Side-chain changes in a nanobody designed against a DUF4404 family protein

The target, a DUF4404 family protein from Methylococcales, or possibly one domain of it, has the sequence: MIQDTIVKINALIERADRLTSEQRRQLLDLIAQLQRDIQLIETVDHEQAQSVAVLAKLASHEYLRAEQNPELIAMAEKGLALAIEDYEESHPKLYQTLQSLCIALRGLGV

The starting nanobody has the sequence: QVQLQESGGGSVQAGGSLRLSCVASGSTVSDLIVDWYRQAPGKQRELVAGIFTTGSTNYGDFVKGRFTISRDNAKNTVYLQMDSLKPEDTAVYYCAAYKYDSSFSLVSYWGHGTQVTVSS

This is the structural model for those sequences.
Amino acid sequence: MIQDTIVKINALIERADRLTSEQRRQLLDLIAQLQRDIQLIETVDHEQAQSVAVLAKLASHEYLRAEQNPELIAMAEKGLALAIEDYEESHPKLYQTLQSLCIALRGLGV
Amino acid sequence: QVQLQESGGGSVQAGGSLRLSCVASGSTVSDLIVDWYRQAPGKQRELVAGIFTTGSTNYGDFVKGRFTISRDNAKNTVYLQMDSLKPEDTAVYYCAAYKYDSSFSLVSYWGHGTQVTVSS
Repeated sequence: MIQDTIVKINALIERADRLTSEQRRQLLDLIAQLQRDIQLIETVDHEQAQSVAVLAKLASHEYLRAEQNPELIAMAEKGLALAIEDYEESHPKLYQTLQSLCIALRGLGV
Repeated sequence: QVQLQESGGGSVQAGGSLRLSCVASGSTVSDLIVDWYRQAPGKQRELVAGIFTTGSTNYGDFVKGRFTISRDNAKNTVYLQMDSLKPEDTAVYYCAAYKYDSSFSLVSYWGHGTQVTVSS
């Protein structure tokens, strides 16, 4: 279920020790927006909505783990870019939300 | 457990202004993501504006700088200032709030809506 995947992302964010309170709020806000954006496409394109949710979870996991794997991070981000490629014009809010998520996650590593 | 009460709707001539209020109870408003949606007869509900727990805001494309969402934590209230109103802004406006529960699921709460009517 897509909702189960989102709940797992939220749990990763809540449990990540390296996050400041502000970073945690920012990430949780973005995941809440992602969930709402996905709900708009789920009935029209369920398979793509599933792919986006799974790839967002993978990216979040790889960025938030203690020992990052840069190759897995890059693959997760590329997978997200491919999954939403057709949505830039039709669902620009979903596209923007995922870009913002990646930017916020990248900020953790520096 | 969160309850939302909208107010401030009404009738106004084109070019006029209204300020909608959404008063929250059962939670501190700064812990909520709060959106304003609108729905005109025969149309789908659409996002007007939102404010995140961080205070960051977003707007629907049709707003084009005419509306401003804001939050007053002391009054536990979110406002939608609507300027330069057009007849196409006529709709029922809904306040919606989102909060994570203890299981990390996002729970939504909705107000009953307030009518905004803009005449030519």

The site is helical. CDR1 and CDR2 of the binder face target Arg25, Asp29, Gln33 and Arg36, while CDR3 reaches from Arg36 across Ala32 and Leu28 to Asn10 and Glu14. Residues are numbered sequentially along each chain, without an antibody numbering scheme. All structures and binding changes described here are computed predictions, unconfirmed by measurement. Each variant is made from, and compared with, the working design, meaning the best so far.

The first variant combines Asp31Glu and Ile33Leu in CDR1. Asp31 only grazes target Arg25, while Ile33 packs against target Asp29. The pair is expected to give a weaker binder, and the model finds no reliable pose. Both mutations preserve chemical character, so side-chain length or branching may matter, though their effects cannot be separated.

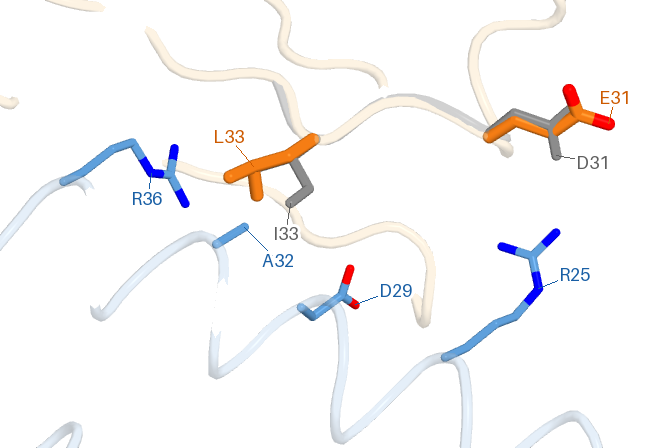
Asp31Glu and Ile33Leu overlaid on the earlier pose near target Arg25 and Asp29, with old side chains gray, new ones orange and target residues blue. These views use one predicted model apiece and draw its polar contacts as dashes; the text counts only contacts that most of the models share.

Tyr100Glu replaces a CDR3 residue that packs against target Asn10, Leu28 and Ala32 and hydrogen bonds to Asn10 and to the backbone of the other two. Predicted affinity is lower, with no dependable placement on the target. Glutamate probably cannot stand in for the ring and its hydroxyl, and it would bring a charge to a partly nonpolar surface.

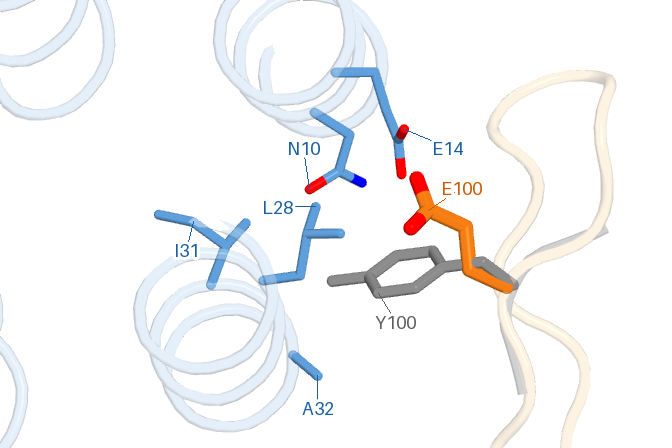
Tyr100Glu overlaid on the earlier pose, among target Asn10, Leu28, Ile31 and Ala32.

In CDR2, Phe52Tyr adds a hydroxyl to a ring that rests on target Asp29 and Gln33. By the model, this variant is less likely to bind, and its pose is uncertain. The position may have little room for a longer, more polar side chain.

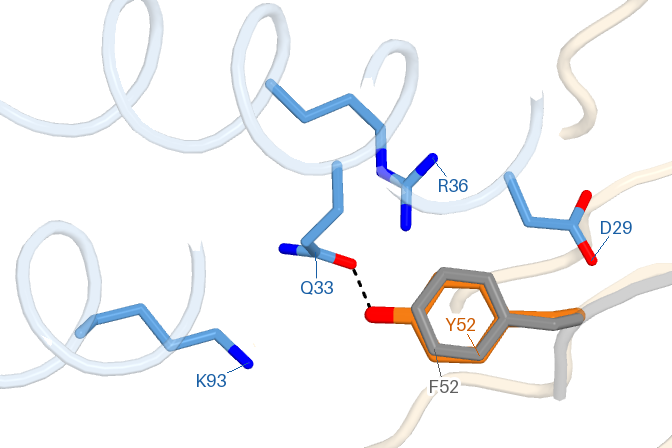
Phe52Tyr with target Asp29, Gln33, Arg36 and Lys93.

The next variant joins Phe52Tyr and Tyr100Glu, altering both the ring against target Asp29 and Gln33 and the ring against Asn10, Leu28 and Ala32. It is expected to be a weaker binder and again lacks a convincing pose. Neither mutation appears to compensate for the other, and the starting sequence remains the working design.

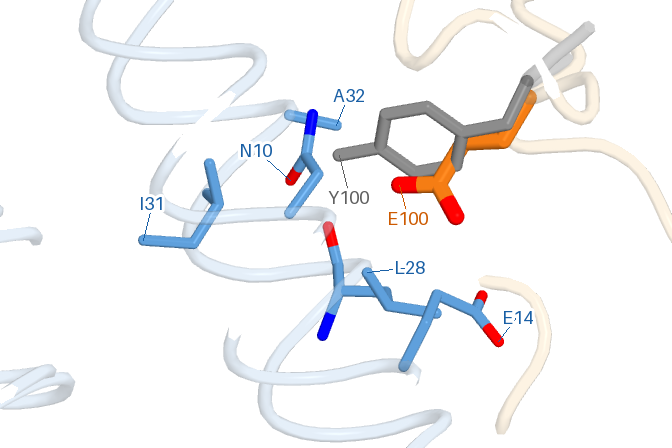
Tyr100Glu from the double variant, overlaid on the earlier pose near target Asn10, Leu28 and Ala32.

Phe52Leu is then paired with Phe104His. Phe52 lies on target Asp29 and Gln33, while Phe104, in CDR3, packs on Asn10, Ala11 and Glu14 and makes a backbone hydrogen bond to Asn10. Predicted affinity is higher, and both mutations enter the working design. Leu52 retains the packing on Asp29 but not Gln33, and binder Thr54 gains a hydrogen bond to Asp29. His104 keeps the backbone bond and the packing on Ala11 and Glu14. A smaller residue at 52 may let CDR2 settle around Asp29, and a polar ring may suit the neighborhood of Glu14, but neither mutation can be credited alone.

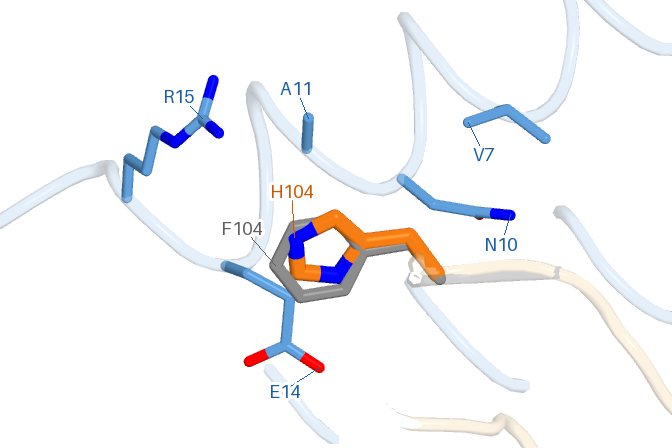
Phe104His beside target Asn10, Ala11 and Glu14.

Asn58Arg lengthens a CDR2 residue that has only a marginal contact with target Gln33. The model rates this variant more likely to bind, and Arg58 is carried forward. The arginine forms a salt bridge with target Asp37, hydrogen bonds to Gln33 and Thr97, and packs on Gln33. Binder Asp61, in the framework, also gains a salt bridge with target Lys93. The long, positive side chain seems to reach partners that asparagine cannot, outweighing the like charge of nearby target Arg36.

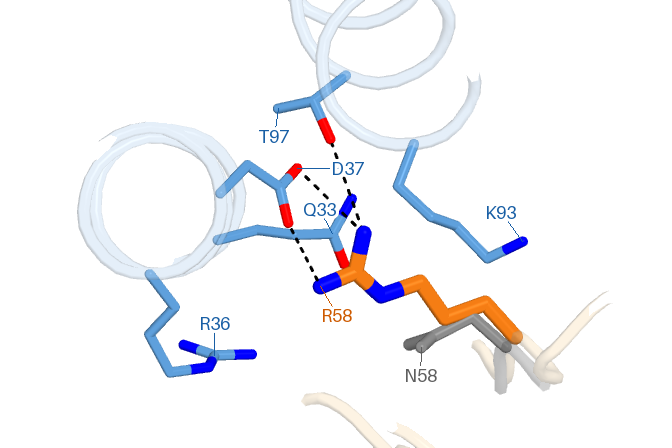
Asn58Arg with target Gln33, Arg36, Asp37, Lys93 and Thr97.

Arg58Pro substitutes proline for the residue that now links target Gln33, Asp37 and Thr97. The result is expected to be a much weaker binder. Pro58 merely brushes Gln33, and the losses spread: binder Ser30 gives up a backbone hydrogen bond to Arg25, Ile33 its packing on Asp29, and Asp61 its salt bridge with Lys93. Beyond removing charge and reach, proline may distort the binder's backbone.

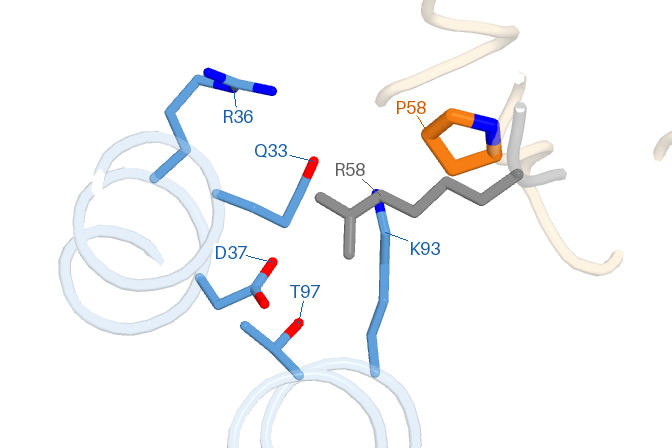
Arg58Pro with target Gln33, Asp37, Lys93 and Thr97.

Ser30Trp and Asp35Glu are made together in CDR1, where Ser30 has its backbone hydrogen bond to target Arg25 and Asp35 forms a salt bridge with target Arg36. Predicted affinity is lower. Both interactions survive, so the contacts do not explain the decline. The bulk of tryptophan or the extra length of glutamate could be responsible.

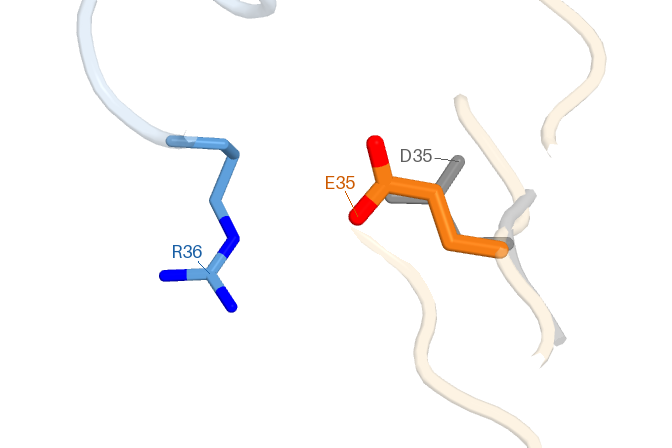
Asp35Glu opposite target Arg36.

Asp35Tyr exchanges the acidic partner of target Arg36 for an aromatic residue. This variant is far less likely to bind, according to the model, which cannot place it with confidence. Tyrosine cannot form the salt bridge and needs much more space, so this single mutation suggests that a small acid suits the position.

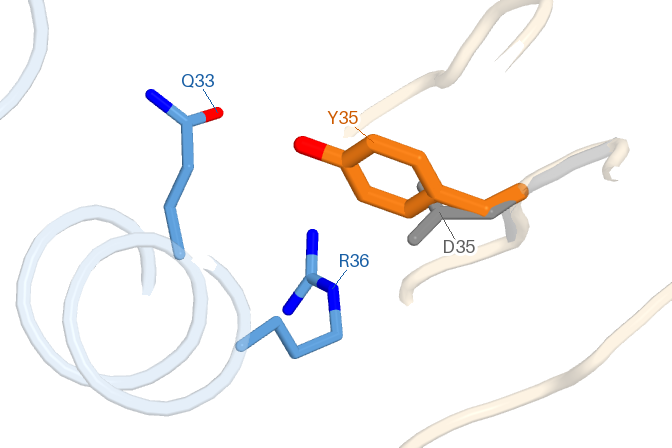
Asp35Tyr overlaid on the earlier pose, near target Gln33 and Arg36.

Another variant combines Asp35Gln, again at the salt bridge to target Arg36, with Ser105Phe, at a CDR3 residue that lightly touches target Gln3 and Val7. Predicted affinity is much lower, and no trustworthy pose emerges. Losing the negative charge is a plausible cause, although the phenylalanine could also crowd the target helix.

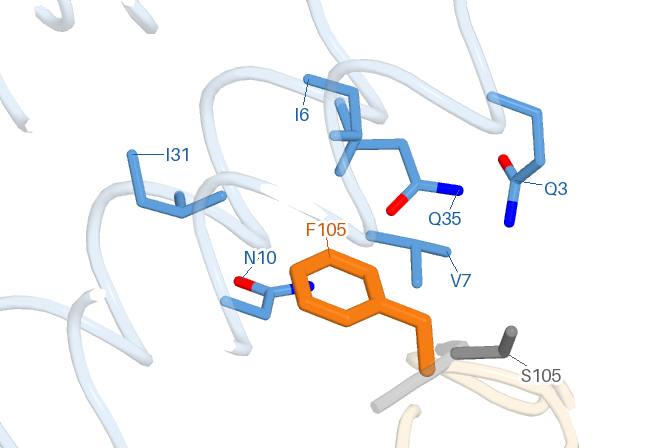
Ser105Phe overlaid on the earlier pose, near target Gln3, Val7, Asn10 and Gln35.

Ile33Val shortens the side chain packed on target Asp29, and the accompanying Ser103Asp changes a CDR3 residue that skims target Val7. Together they are expected to make a far weaker binder. Val33 has only glancing contact with Asp29, Ala32 and Arg36, while Asp103 still just reaches Val7. Looser packing at 33 may be responsible, as may a new charge beside a nonpolar residue.

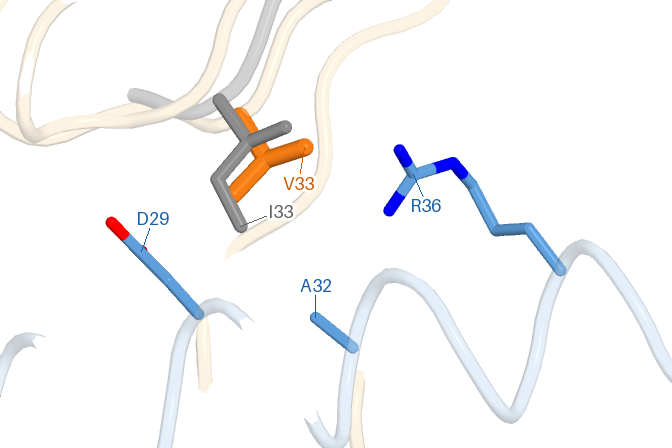
Ile33Val with target Asp29, Ala32 and Arg36.

Thr53Lys alters a CDR2 residue that, in the working design, hydrogen bonds to target Arg25 and Asp29 through both backbone and side chain, and also packs on Asp29. The modelled likelihood of binding is much lower, and the pose is unresolved. Although lysine could in principle pair with Asp29, it is probably too long for this close arrangement and may be repelled by Arg25.

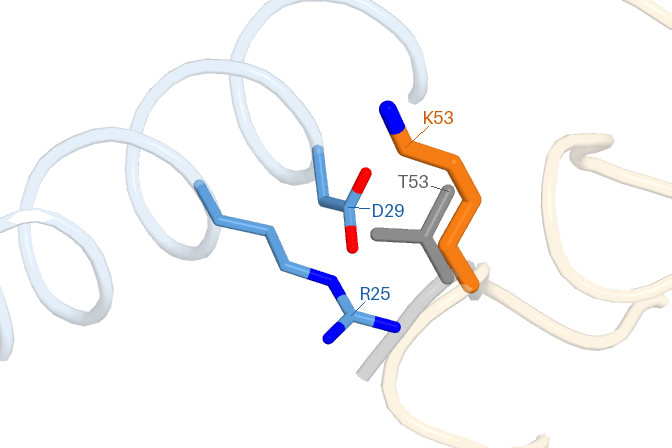
Thr53Lys with target Arg25 and Asp29.

Asp35Glu next appears with Ser105Asp, changing the partner of target Arg36 and the serine at the edge of Gln3 and Val7. Predicted affinity is far lower, with no reliable pose. Because Glu35 keeps its salt bridge when paired with Trp30, the larger loss here may point to the acid at 105, though neither mutation is tested alone.

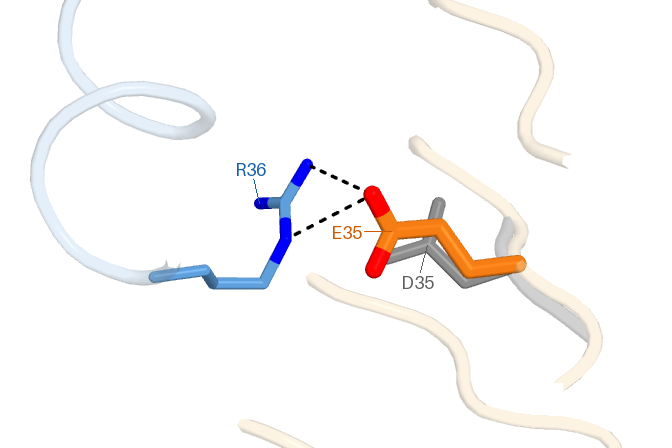
Asp35Glu, from the variant that also carries Ser105Asp, with target Arg36.

Arg58Ile and Tyr98Glu replace, respectively, the arginine bonded to target Gln33, Asp37 and Thr97 and a CDR3 tyrosine that packs on target Arg36. A much weaker binder is expected, and the model settles on no clear pose. Isoleucine cannot make the polar bonds of arginine, and any attraction between Glu98 and Arg36 appears insufficient to offset the losses. The share due to each mutation is unknown.

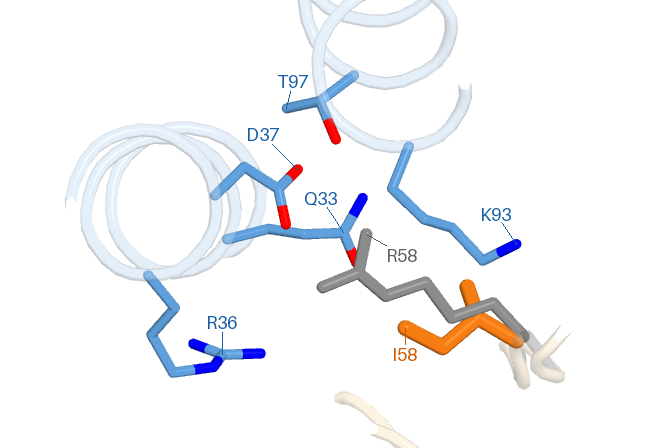
Arg58Ile overlaid on the earlier pose, near target Gln33, Asp37 and Thr97.

His104Val and Leu106Asp both fall in CDR3. In the working design, His104 packs on target Asn10, Ala11 and Glu14, with its backbone bond to Asn10, and Leu106 packs on target Ala32 and Gln35. By the model, the variant is far less likely to bind and has no credible placement. Valine would cover less surface than a ring, and aspartate would put a charge against Ala32, so either could loosen the loop.

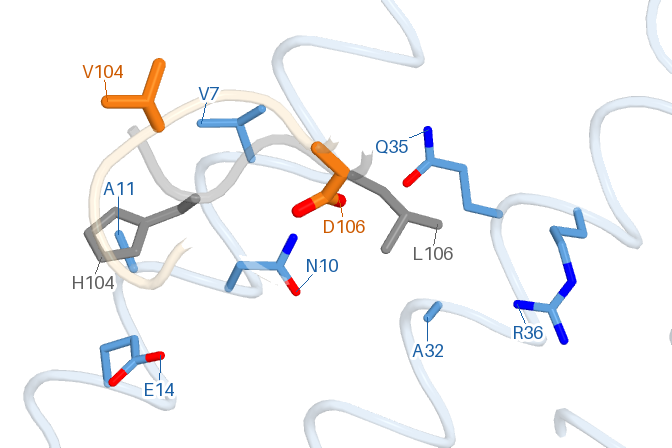
His104Val and Leu106Asp overlaid on the earlier pose, near target Asn10, Ala11, Glu14, Ala32 and Gln35.

Thr28Pro introduces proline at a CDR1 position with no persistent target contact. Predicted affinity is essentially unchanged, and the working design keeps its threonine. Pro28 likewise makes no lasting contact, which suggests that the loop tolerates the constraint without benefiting from it.

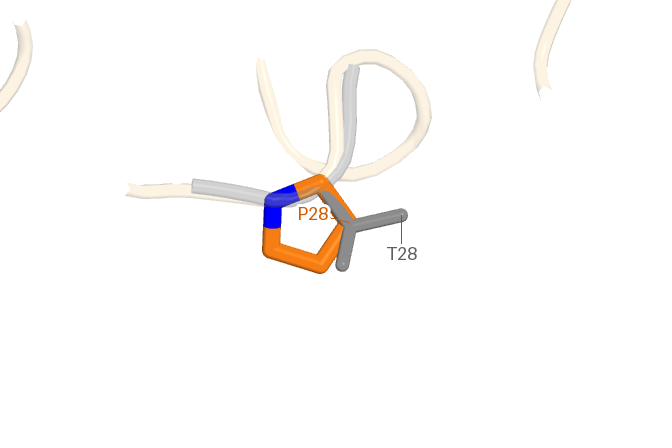
Thr28Pro, with no target residue close enough to be drawn.

Thr53Trp places a large aromatic side chain where threonine hydrogen bonds to target Arg25 and Asp29. This variant is expected to be a far weaker binder, and it yields no confident structure for the complex. As with lysine, the likely problem is that a large residue cannot reproduce the short-range bonds of a small hydroxyl-bearing one.

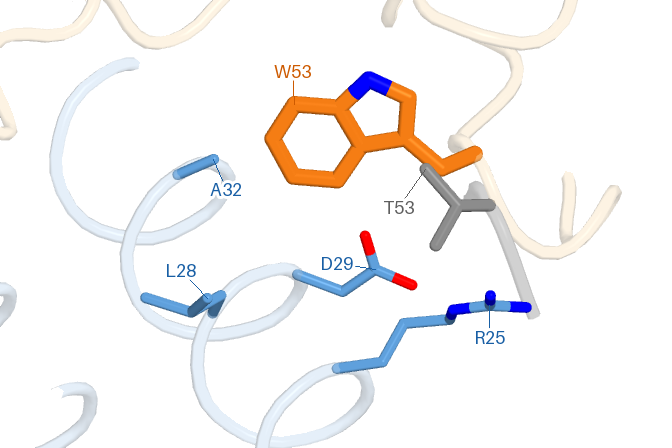
Thr53Trp with target Arg25, Leu28, Asp29 and Ala32.

The best design overall carries Phe52Leu, Asn58Arg and Phe104His. It is expected to be a much stronger binder than the starting nanobody, although its interface is predicted with only moderate confidence.

Its sequence is: QVQLQESGGGSVQAGGSLRLSCVASGSTVSDLIVDWYRQAPGKQRELVAGILTTGSTRYGDFVKGRFTISRDNAKNTVYLQMDSLKPEDTAVYYCAAYKYDSSHSLVSYWGHGTQVTVSS

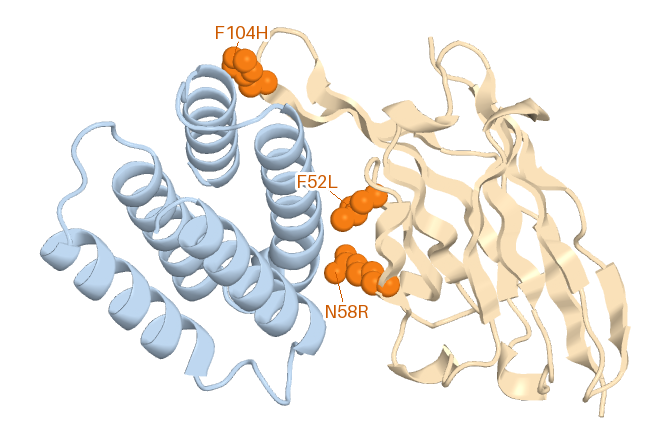
The final complex, with the target pale blue, the binder pale orange and the side chains that differ from the start shown as orange spheres.

For this target, the predictions favor a binder that meets each charged patch with a side chain of suitable reach. Target Arg25 and Asp29 are best served by a small hydrogen-bonding residue at binder position 53, supported by Thr54 and by packing from Ile33 and Leu52. Target Arg36 pairs with a short acid at 35, with Tyr98 packed alongside. A long, positive side chain at 58 reaches target Gln33, Asp37 and Thr97, and is accompanied by the salt bridge from binder Asp61 to Lys93. In CDR3, the favored residues are tyrosine at 100 against target Asn10, Leu28 and Ala32, a ring such as histidine at 104 beside Ala11 and Glu14, and leucine at 106 against Ala32 and Gln35.

The single mutations argue against large residues at 53, tyrosine at 35 or 52, proline at 58 and glutamate at 100. Acids at 98, 103, 105 and 106 also occur only in variants with lower predicted affinity, although each is tested alongside another mutation. Even conservative exchanges at 33 and 35 appear only in such disfavored pairs, so the predictions support preserving the shape of these side chains as well as their chemistry.